Q: A proline sits in a loop of the target, a MarR family transcriptional regulator from Gammaproteobacteria, and a nanobody is modelled against it.

The target sequence is: MKTLNPRGKTLVELWLASERLSARIDHSLGAVHGIGYVEFMVLYQLASSPDQRMRRVDLASAIGRTASGVTRLLKPMEKIGLVERDVSERDARVSLVALTRTGRSRLDEALTTVNELGARLTNALGDSQLDSAAAALAILRD

The starting nanobody is: QVQLQESGGGLVQAGGSLRLSCAASGSNFRNVEMGWYRQAPGKQREFVAISGAVIIRYAGSVKGRFTISRDNAKNTVYLQMNSLEPEDTAVYYCNVRINGRSYWGQGTQVTVSA

Predicted starting complex, target first:
């Protein structure tokens, strides 16, 4: 009979924690701001990119989605004015996704909610535990 | 391509201050997350501070003592380190994240003597 070793157990626990936390965040963002967690991540990535725009392929990589999955996600976001298509001034062959002023405003409002959720969802963890977890996750996501 | 040059490290007595600088070149750094990590001998590299378009955050161990700032015209991020303790002794690395990709400097040594 085989059992899950400690490193395997850690991966299982990571998946369980991620699924539970993401569901709570997604629900709250939907209820308060009308966007889900993945839409929030799109807006966050764009805001953190040069001139608040990214190639679709870079965005897909950054949020862990396929290129086609990102295209499906972006269509409704574009329709309600959170993002828009753009072309790089430095490389006209490059198609970009750009953060709009409306999208930035929605992101700023959502950041308040995410910060409040972060405090509540991690309240059982001390600062040392949070720092250790952040360091470990940074290694794993690279 | 992307190049990061740290400076400002050195030897300082406990309770003292240092200001680290990281000059970035080779890309557009507007809105880009730029920050600092450190690595003490025998330990894992750890987060210190980050500054971006929507985020300023500090590790708990440095909060209230360290301040990150940036000069976008010079593509430079700074780390003002006050009330230094021997436990702050480490090599400090500049980090820049562009489109989900990390770039690292060579590091600058900070040594805090008792």
């Amino acid at each position: 009979m085989k059992t899950l070793n400690p490193r395997g157990k850690t991966l299982v626990e990571l998946w369980l924690a991620s699924e539970r936390l993401s569901a709570r965040i997604d629900h709250s963002l939907g209820a308060v701001h009308g966007i889900g967690y993945v839409e929030f991540m799109v807006l966050y990535q764009l805001a953190s990119s040069p001139d608040q725009r990214m190639r679709r392929v870079d965005l897909a990589s950054a949020i862990g989605r396929t290129a086609s999955g990102v295209t499906r996600l972006l269509k409704p976001m574009e329709k309600i004015g959170l993002v828009e298509r753009d072309v790089s001034e430095r490389d006209a062959r490059v198609s970009l996704v750009a953060l709009t002023r409306t999208g930035r405003s929605r992101l700023d409002e959502a950041l308040t909610t995410v910060n409040e959720l972060g405090a509540r969802l991690t309240n059982a963890l001390g600062d040392s535990q949070l720092d250790s977890a952040a360091a470990a996750l940074a290694i794993l996501r690279d | 391509q992307v190049q990061l040059q740290e400076s400002g490290g050195g030897l300082v007595q406990a309770g003292g201050s240092l200001r680290l600088s990281c000059a970035a070149s080779g890309s557009n750094f507007r809105n880009v997350e730029m920050g600092w990590y450190r690595q003490a001998p025998g330990k894992q590299r750890e987060f210190v501070a980050i500054s971006g378009a929507v985020i300023i955050r500090y590790a708990g161990s440095v909060k209230g003592r360290f301040t990150i700032s940036r000069d976008n015209a010079k593509n430079t991020v700074y780390l003002q380190m006050n009330s230094l303790e021997p436990e702050d002794t480490a090599v400090y690395y500049c980090n820049v994240r562009i489109n989900g990709r990390s770039y690292w400097g060579q590091g600058t040594q900070v040594t805090v003597s008792a």

How do they meet?

A: That proline, P50, lies against the binder's CDR1, while CDR2 and CDR3 reach nearby helices and the target's tail. Numbering runs sequentially along each chain, without an antibody scheme. All structures and outcomes here are computed, and none is backed by experiment.

Q: Does R to A at position 97 improve the predicted binding?

A: No, it is far worse. In CDR3, R97 forms a salt bridge with the target's D142 and rests against its R141, despite their like charges. Alanine is too short and nonpolar to replace these interactions, and the design has no reliable placement.

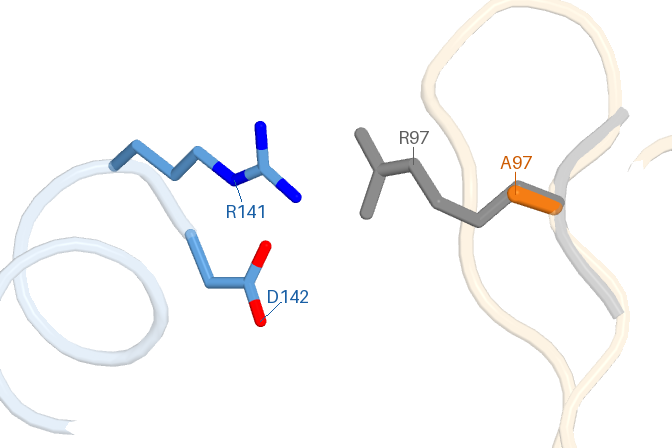
R to A at position 97, laid onto the earlier pose, with the old side chain gray, the new one orange and target R141 and D142 blue. The close-ups each come from a single predicted structure, whose polar contacts are dashed; the description keeps to bonds found in a majority of the models.

Q: Is the design with R to L at position 30 predicted to bind more strongly?

A: No, it appears far weaker. R30, in CDR1, only grazes the target's S49, P50 and D51, yet with leucine the binding mode becomes uncertain. A positive charge near acidic D51 may matter more than such light contact suggests.

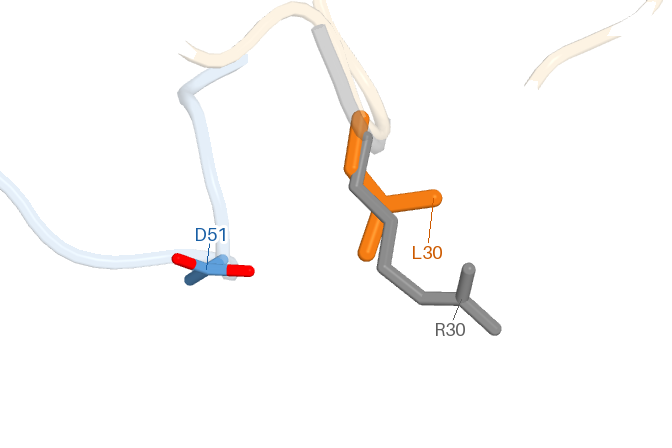
R to L at position 30, near target D51.

Q: Does N to D at position 31 weaken or strengthen the modelled grip?

A: It weakens it greatly. N31, also in CDR1, brushes the target's A47, S48, S49, D51 and Q52. Aspartate keeps the shape but adds a negative charge, which D51 may repel, and no dependable pose emerges.

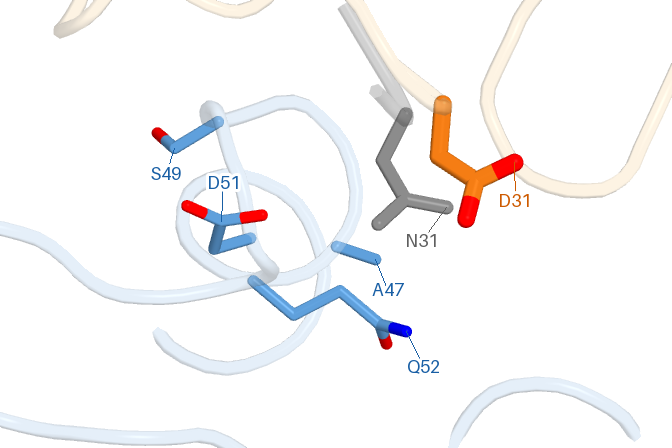
N to D at position 31, with target A47, S49, D51 and Q52.

Q: With R to G at position 30, is less affinity expected than for the best design so far?

A: Yes, much less. Glycine removes the side chain that skims the target's loop, and the docking is uncertain. Like leucine it lacks a charge, and it may also loosen CDR1.

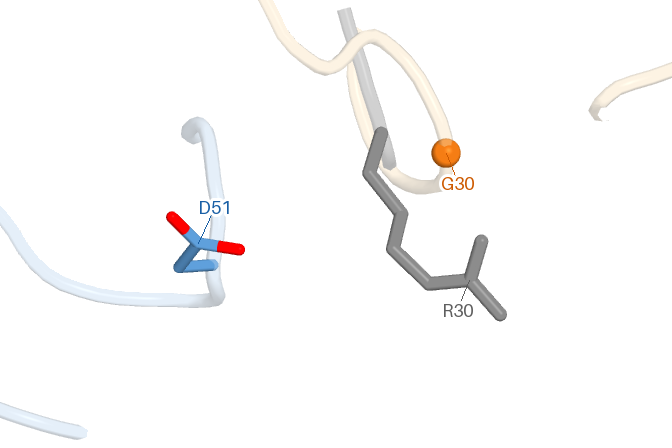
R to G at position 30, beside target D51.

Q: Does E to M at position 33 raise the predicted binding?

A: No, it falls sharply. E33 in CDR1 hydrogen bonds to the target's Y44 and S48. Methionine is a poor partner for their hydroxyls, which probably explains why the design finds no settled position.

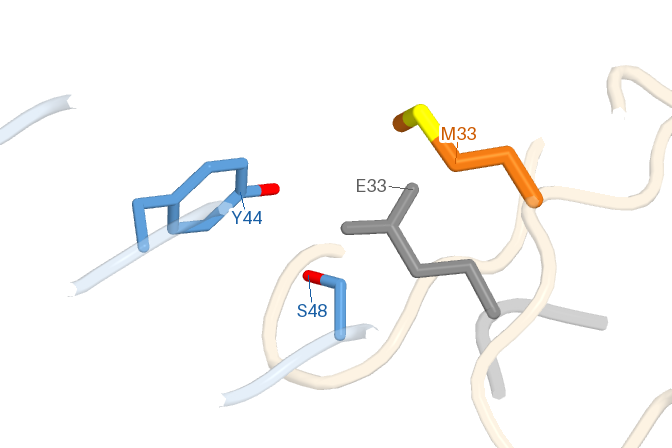
E to M at position 33, with target Y44 and S48.

Q: Is R to K at position 30 predicted to give stronger binding?

A: Yes, it appears stronger. Lysine keeps the positive charge and the same light touch on the target's S49, P50 and D51. Elsewhere, the binder's R57 gains a salt bridge with target D131, though the local contacts do not show why. The best design so far now carries K30.

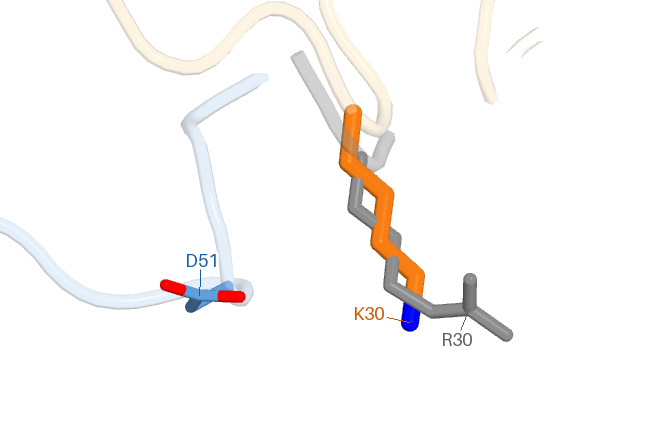
R to K at position 30, near target D51.

Q: What does R to I at position 97 do to the modelled grip?

A: It weakens it severely. Isoleucine offers more bulk than alanine, but it cannot pair with the target's D142 or hydrogen bond to its R141, and the pose is again unreliable. Nonpolar bulk seems a poor match for this charged tail.

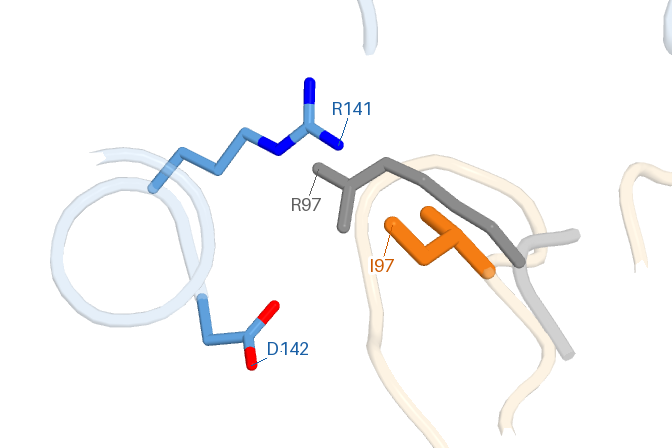
R to I at position 97, laid onto the earlier pose, with target R141 and D142.

Q: Does V to N at position 32 leave less predicted affinity than the best design so far?

A: Yes, far less. V32 in CDR1 nestles against the target's P50. Asparagine presents a polar amide to that nonpolar ring, a likely mismatch, and no trustworthy complex forms in the prediction.

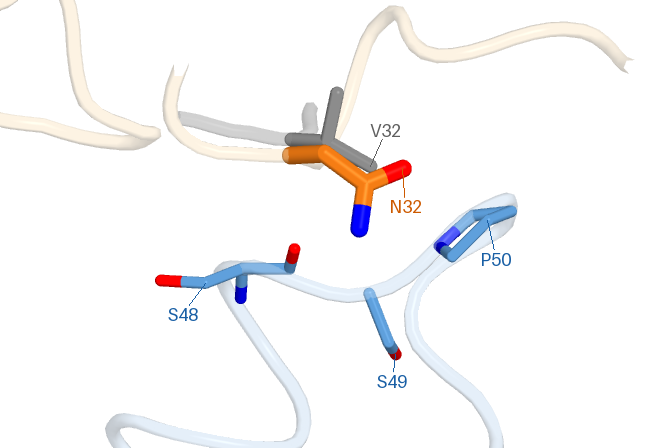
V to N at position 32, laid onto the earlier pose, with target S48, S49 and P50.

Q: Does V to L at position 54 help the predicted binding?

A: Yes, it goes up greatly. In CDR2, V54 lies against the target's Y44 and L111. Leucine keeps Y44 and trades L111 for A47 and L107, and the binder's N31 settles against target S48.

The binder also loses N28's hydrogen bond to target D51, A53's backbone hydrogen bond to target R104 and R97's salt bridge with target D142. A better fit to the hydrophobic patch apparently outweighs these losses. L54 joins K30 in the best design so far.

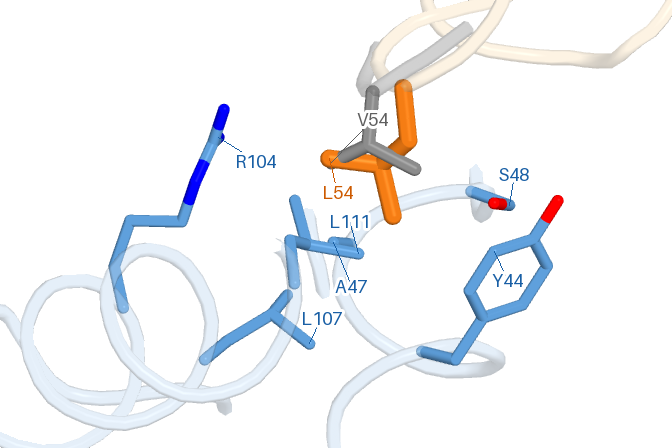
V to L at position 54, with target Y44, A47, S48, R104, L107 and L111.

Q: Is the design with K to N at position 30 expected to bind more strongly?

A: No, it appears much weaker. Where K30 skims the target's S49 and P50, asparagine hydrogen bonds to the backbone of D51, and the binder's N28 regains its bond to that residue. However, framework residue F47 loses contact with target A134. The added bonds do not compensate, and every uncharged residue tried here fares badly.

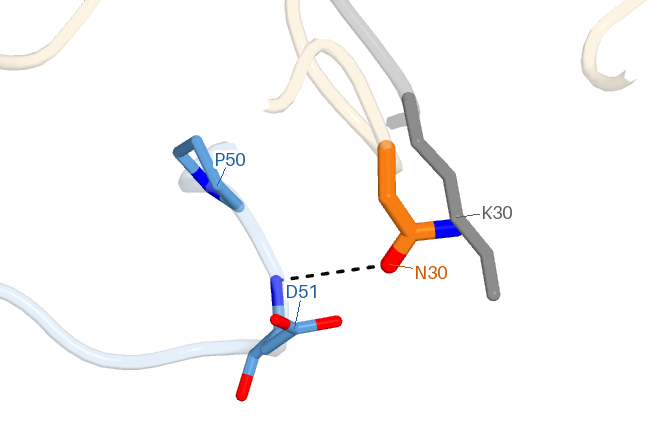
K to N at position 30, with target P50 and D51.

Q: Does G to D at position 100 loosen or tighten the modelled grip?

A: It loosens it greatly. G100 in CDR3 just reaches the target's Q45 and A62, and with aspartate the placement is doubtful. The side chain may crowd the site, or the loop may need glycine's flexibility.

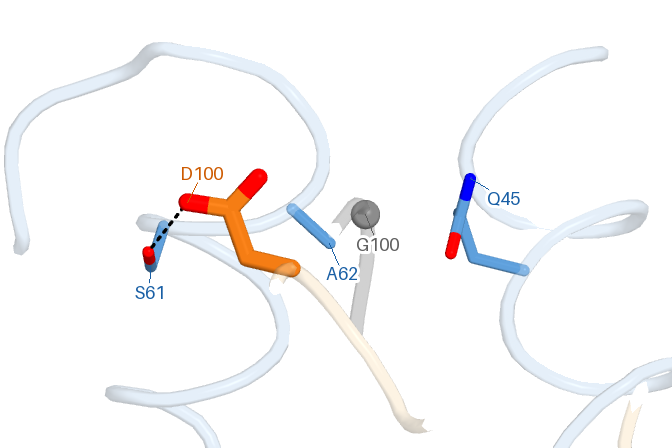
G to D at position 100, with target Q45, S61 and A62.

Q: With S to K at position 102, is predicted affinity lower than for the best design so far?

A: Yes, much lower. S102 in CDR3 lightly touches the target's D142. Lysine could in principle pair with that acid, but no convincing pose results. It may be too long for the space, or be repelled by the target's R141.

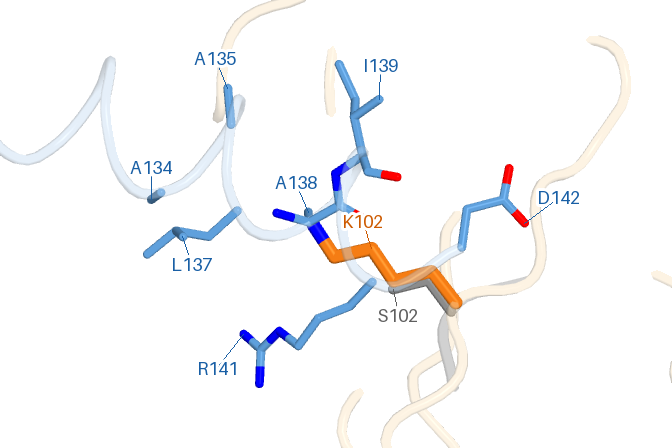
S to K at position 102, laid onto the earlier pose, with target A134, A135, L137, A138, I139, R141 and D142.

Q: Does R to M at position 57 improve binding in the prediction?

A: No, it is far worse. R57 in CDR2 forms the salt bridge with target D131, whereas methionine keeps no lasting contact with the target. The binder's N28 regains its hydrogen bond to target D51, but F47 slips off target A134. The charge pair probably helps anchor this side of the interface.

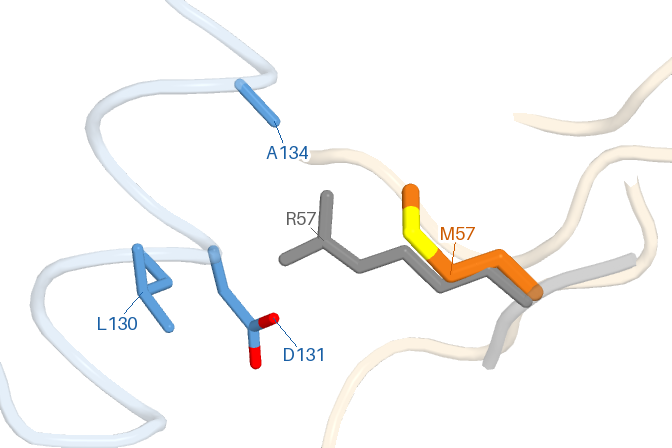
R to M at position 57, with target L130, D131 and A134.

Q: Is N to V at position 28 predicted to strengthen binding?

A: No, it appears far weaker. N28 in CDR1 leans on the target's P50. Valine might seem suited to a proline, yet the binding mode becomes uncertain. The contacts do not explain this, though a branched side chain could distort the loop.

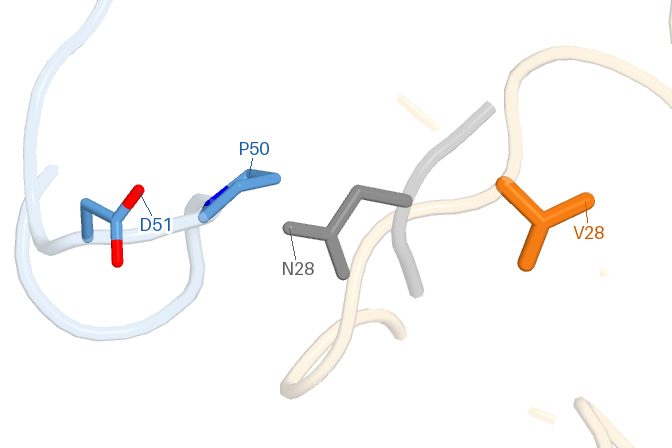
N to V at position 28, with target P50 and D51.

Q: Which way does V to G at position 32 move the modelled grip?

A: Sharply down. Glycine removes the side chain that covers the target's P50, and the design cannot be placed reliably. Together with the asparagine result, this suggests that the position needs nonpolar bulk.

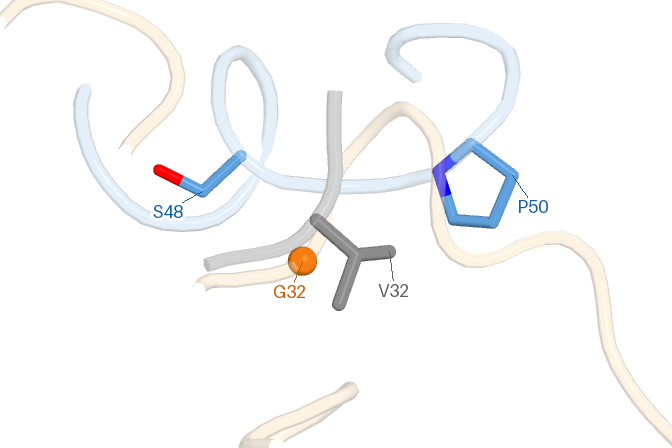
V to G at position 32, laid onto the earlier pose, with target S48 and P50.

Q: Does R to Q at position 97 retain less predicted affinity than the best design so far?

A: No, it holds more, and the substitution is kept. With L54 present, R97 already lacks its salt bridge and still sits against the target's like-charged R141. Glutamine removes that repulsion and hydrogen bonds to R141. Alanine and isoleucine cannot make such a bond, although both are judged against designs that still have the salt bridge.

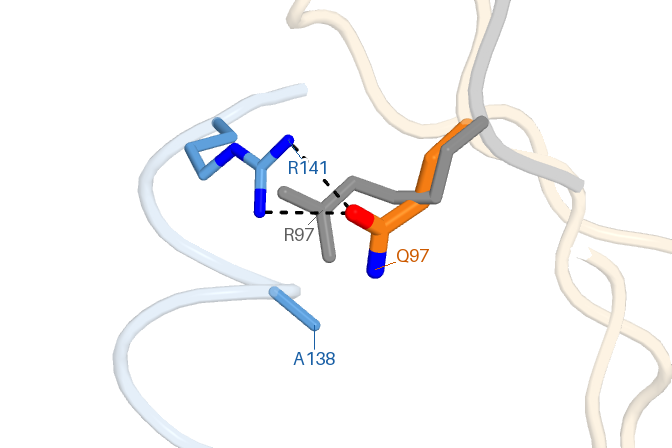
R to Q at position 97, with target A138 and R141.

Q: Which design is best overall?

A: The one combining K30, L54 and Q97. It has a confidently modelled interface and is predicted to bind far better than the start.

Its sequence is: QVQLQESGGGLVQAGGSLRLSCAASGSNFKNVEMGWYRQAPGKQREFVAISGALIIRYAGSVKGRFTISRDNAKNTVYLQMNSLEPEDTAVYYCNVQINGRSYWGQGTQVTVSA

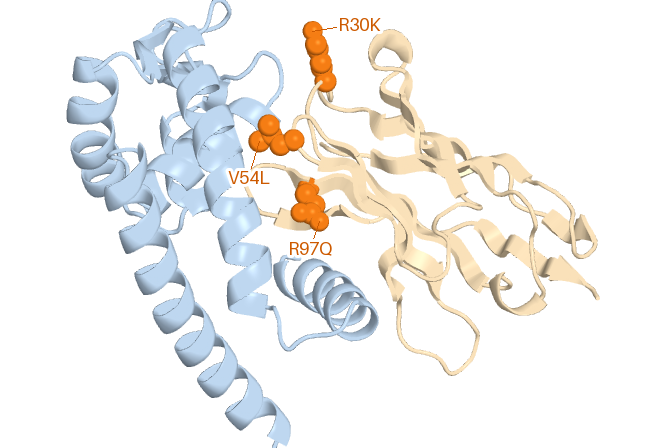
The whole final complex, with the target pale blue, the binder pale orange and the side chains that differ from the start as orange spheres.

Q: What does this target want from a binder?

A: Around the target's P50 loop, the predictions favor nonpolar V32 and small polar N28 against the proline, neutral N31 beside S48 and S49, and a positive residue at position 30, preferably lysine. The target's Y44 is best met by a hydrogen bond from E33 and by L54, which also covers its A47 and L107.

Along the target's last helix and tail, they favor positive R57 opposite D131, neutral polar Q97 opposite R141, and small S102, which hydrogen bonds to the target's backbone. The binder's Y37, F47, G60, N99, R101 and W104 also contribute contacts, but no substitution tests them.

The predictions discourage losing the charge at binder positions 30, 33 or 57, placing aspartate at 31 or 100, making 32 polar or tiny, making 28 or 97 nonpolar, and putting lysine at 102. Even positions that scarcely touch the target can be sensitive, and added hydrogen bonds do not guarantee better predicted binding.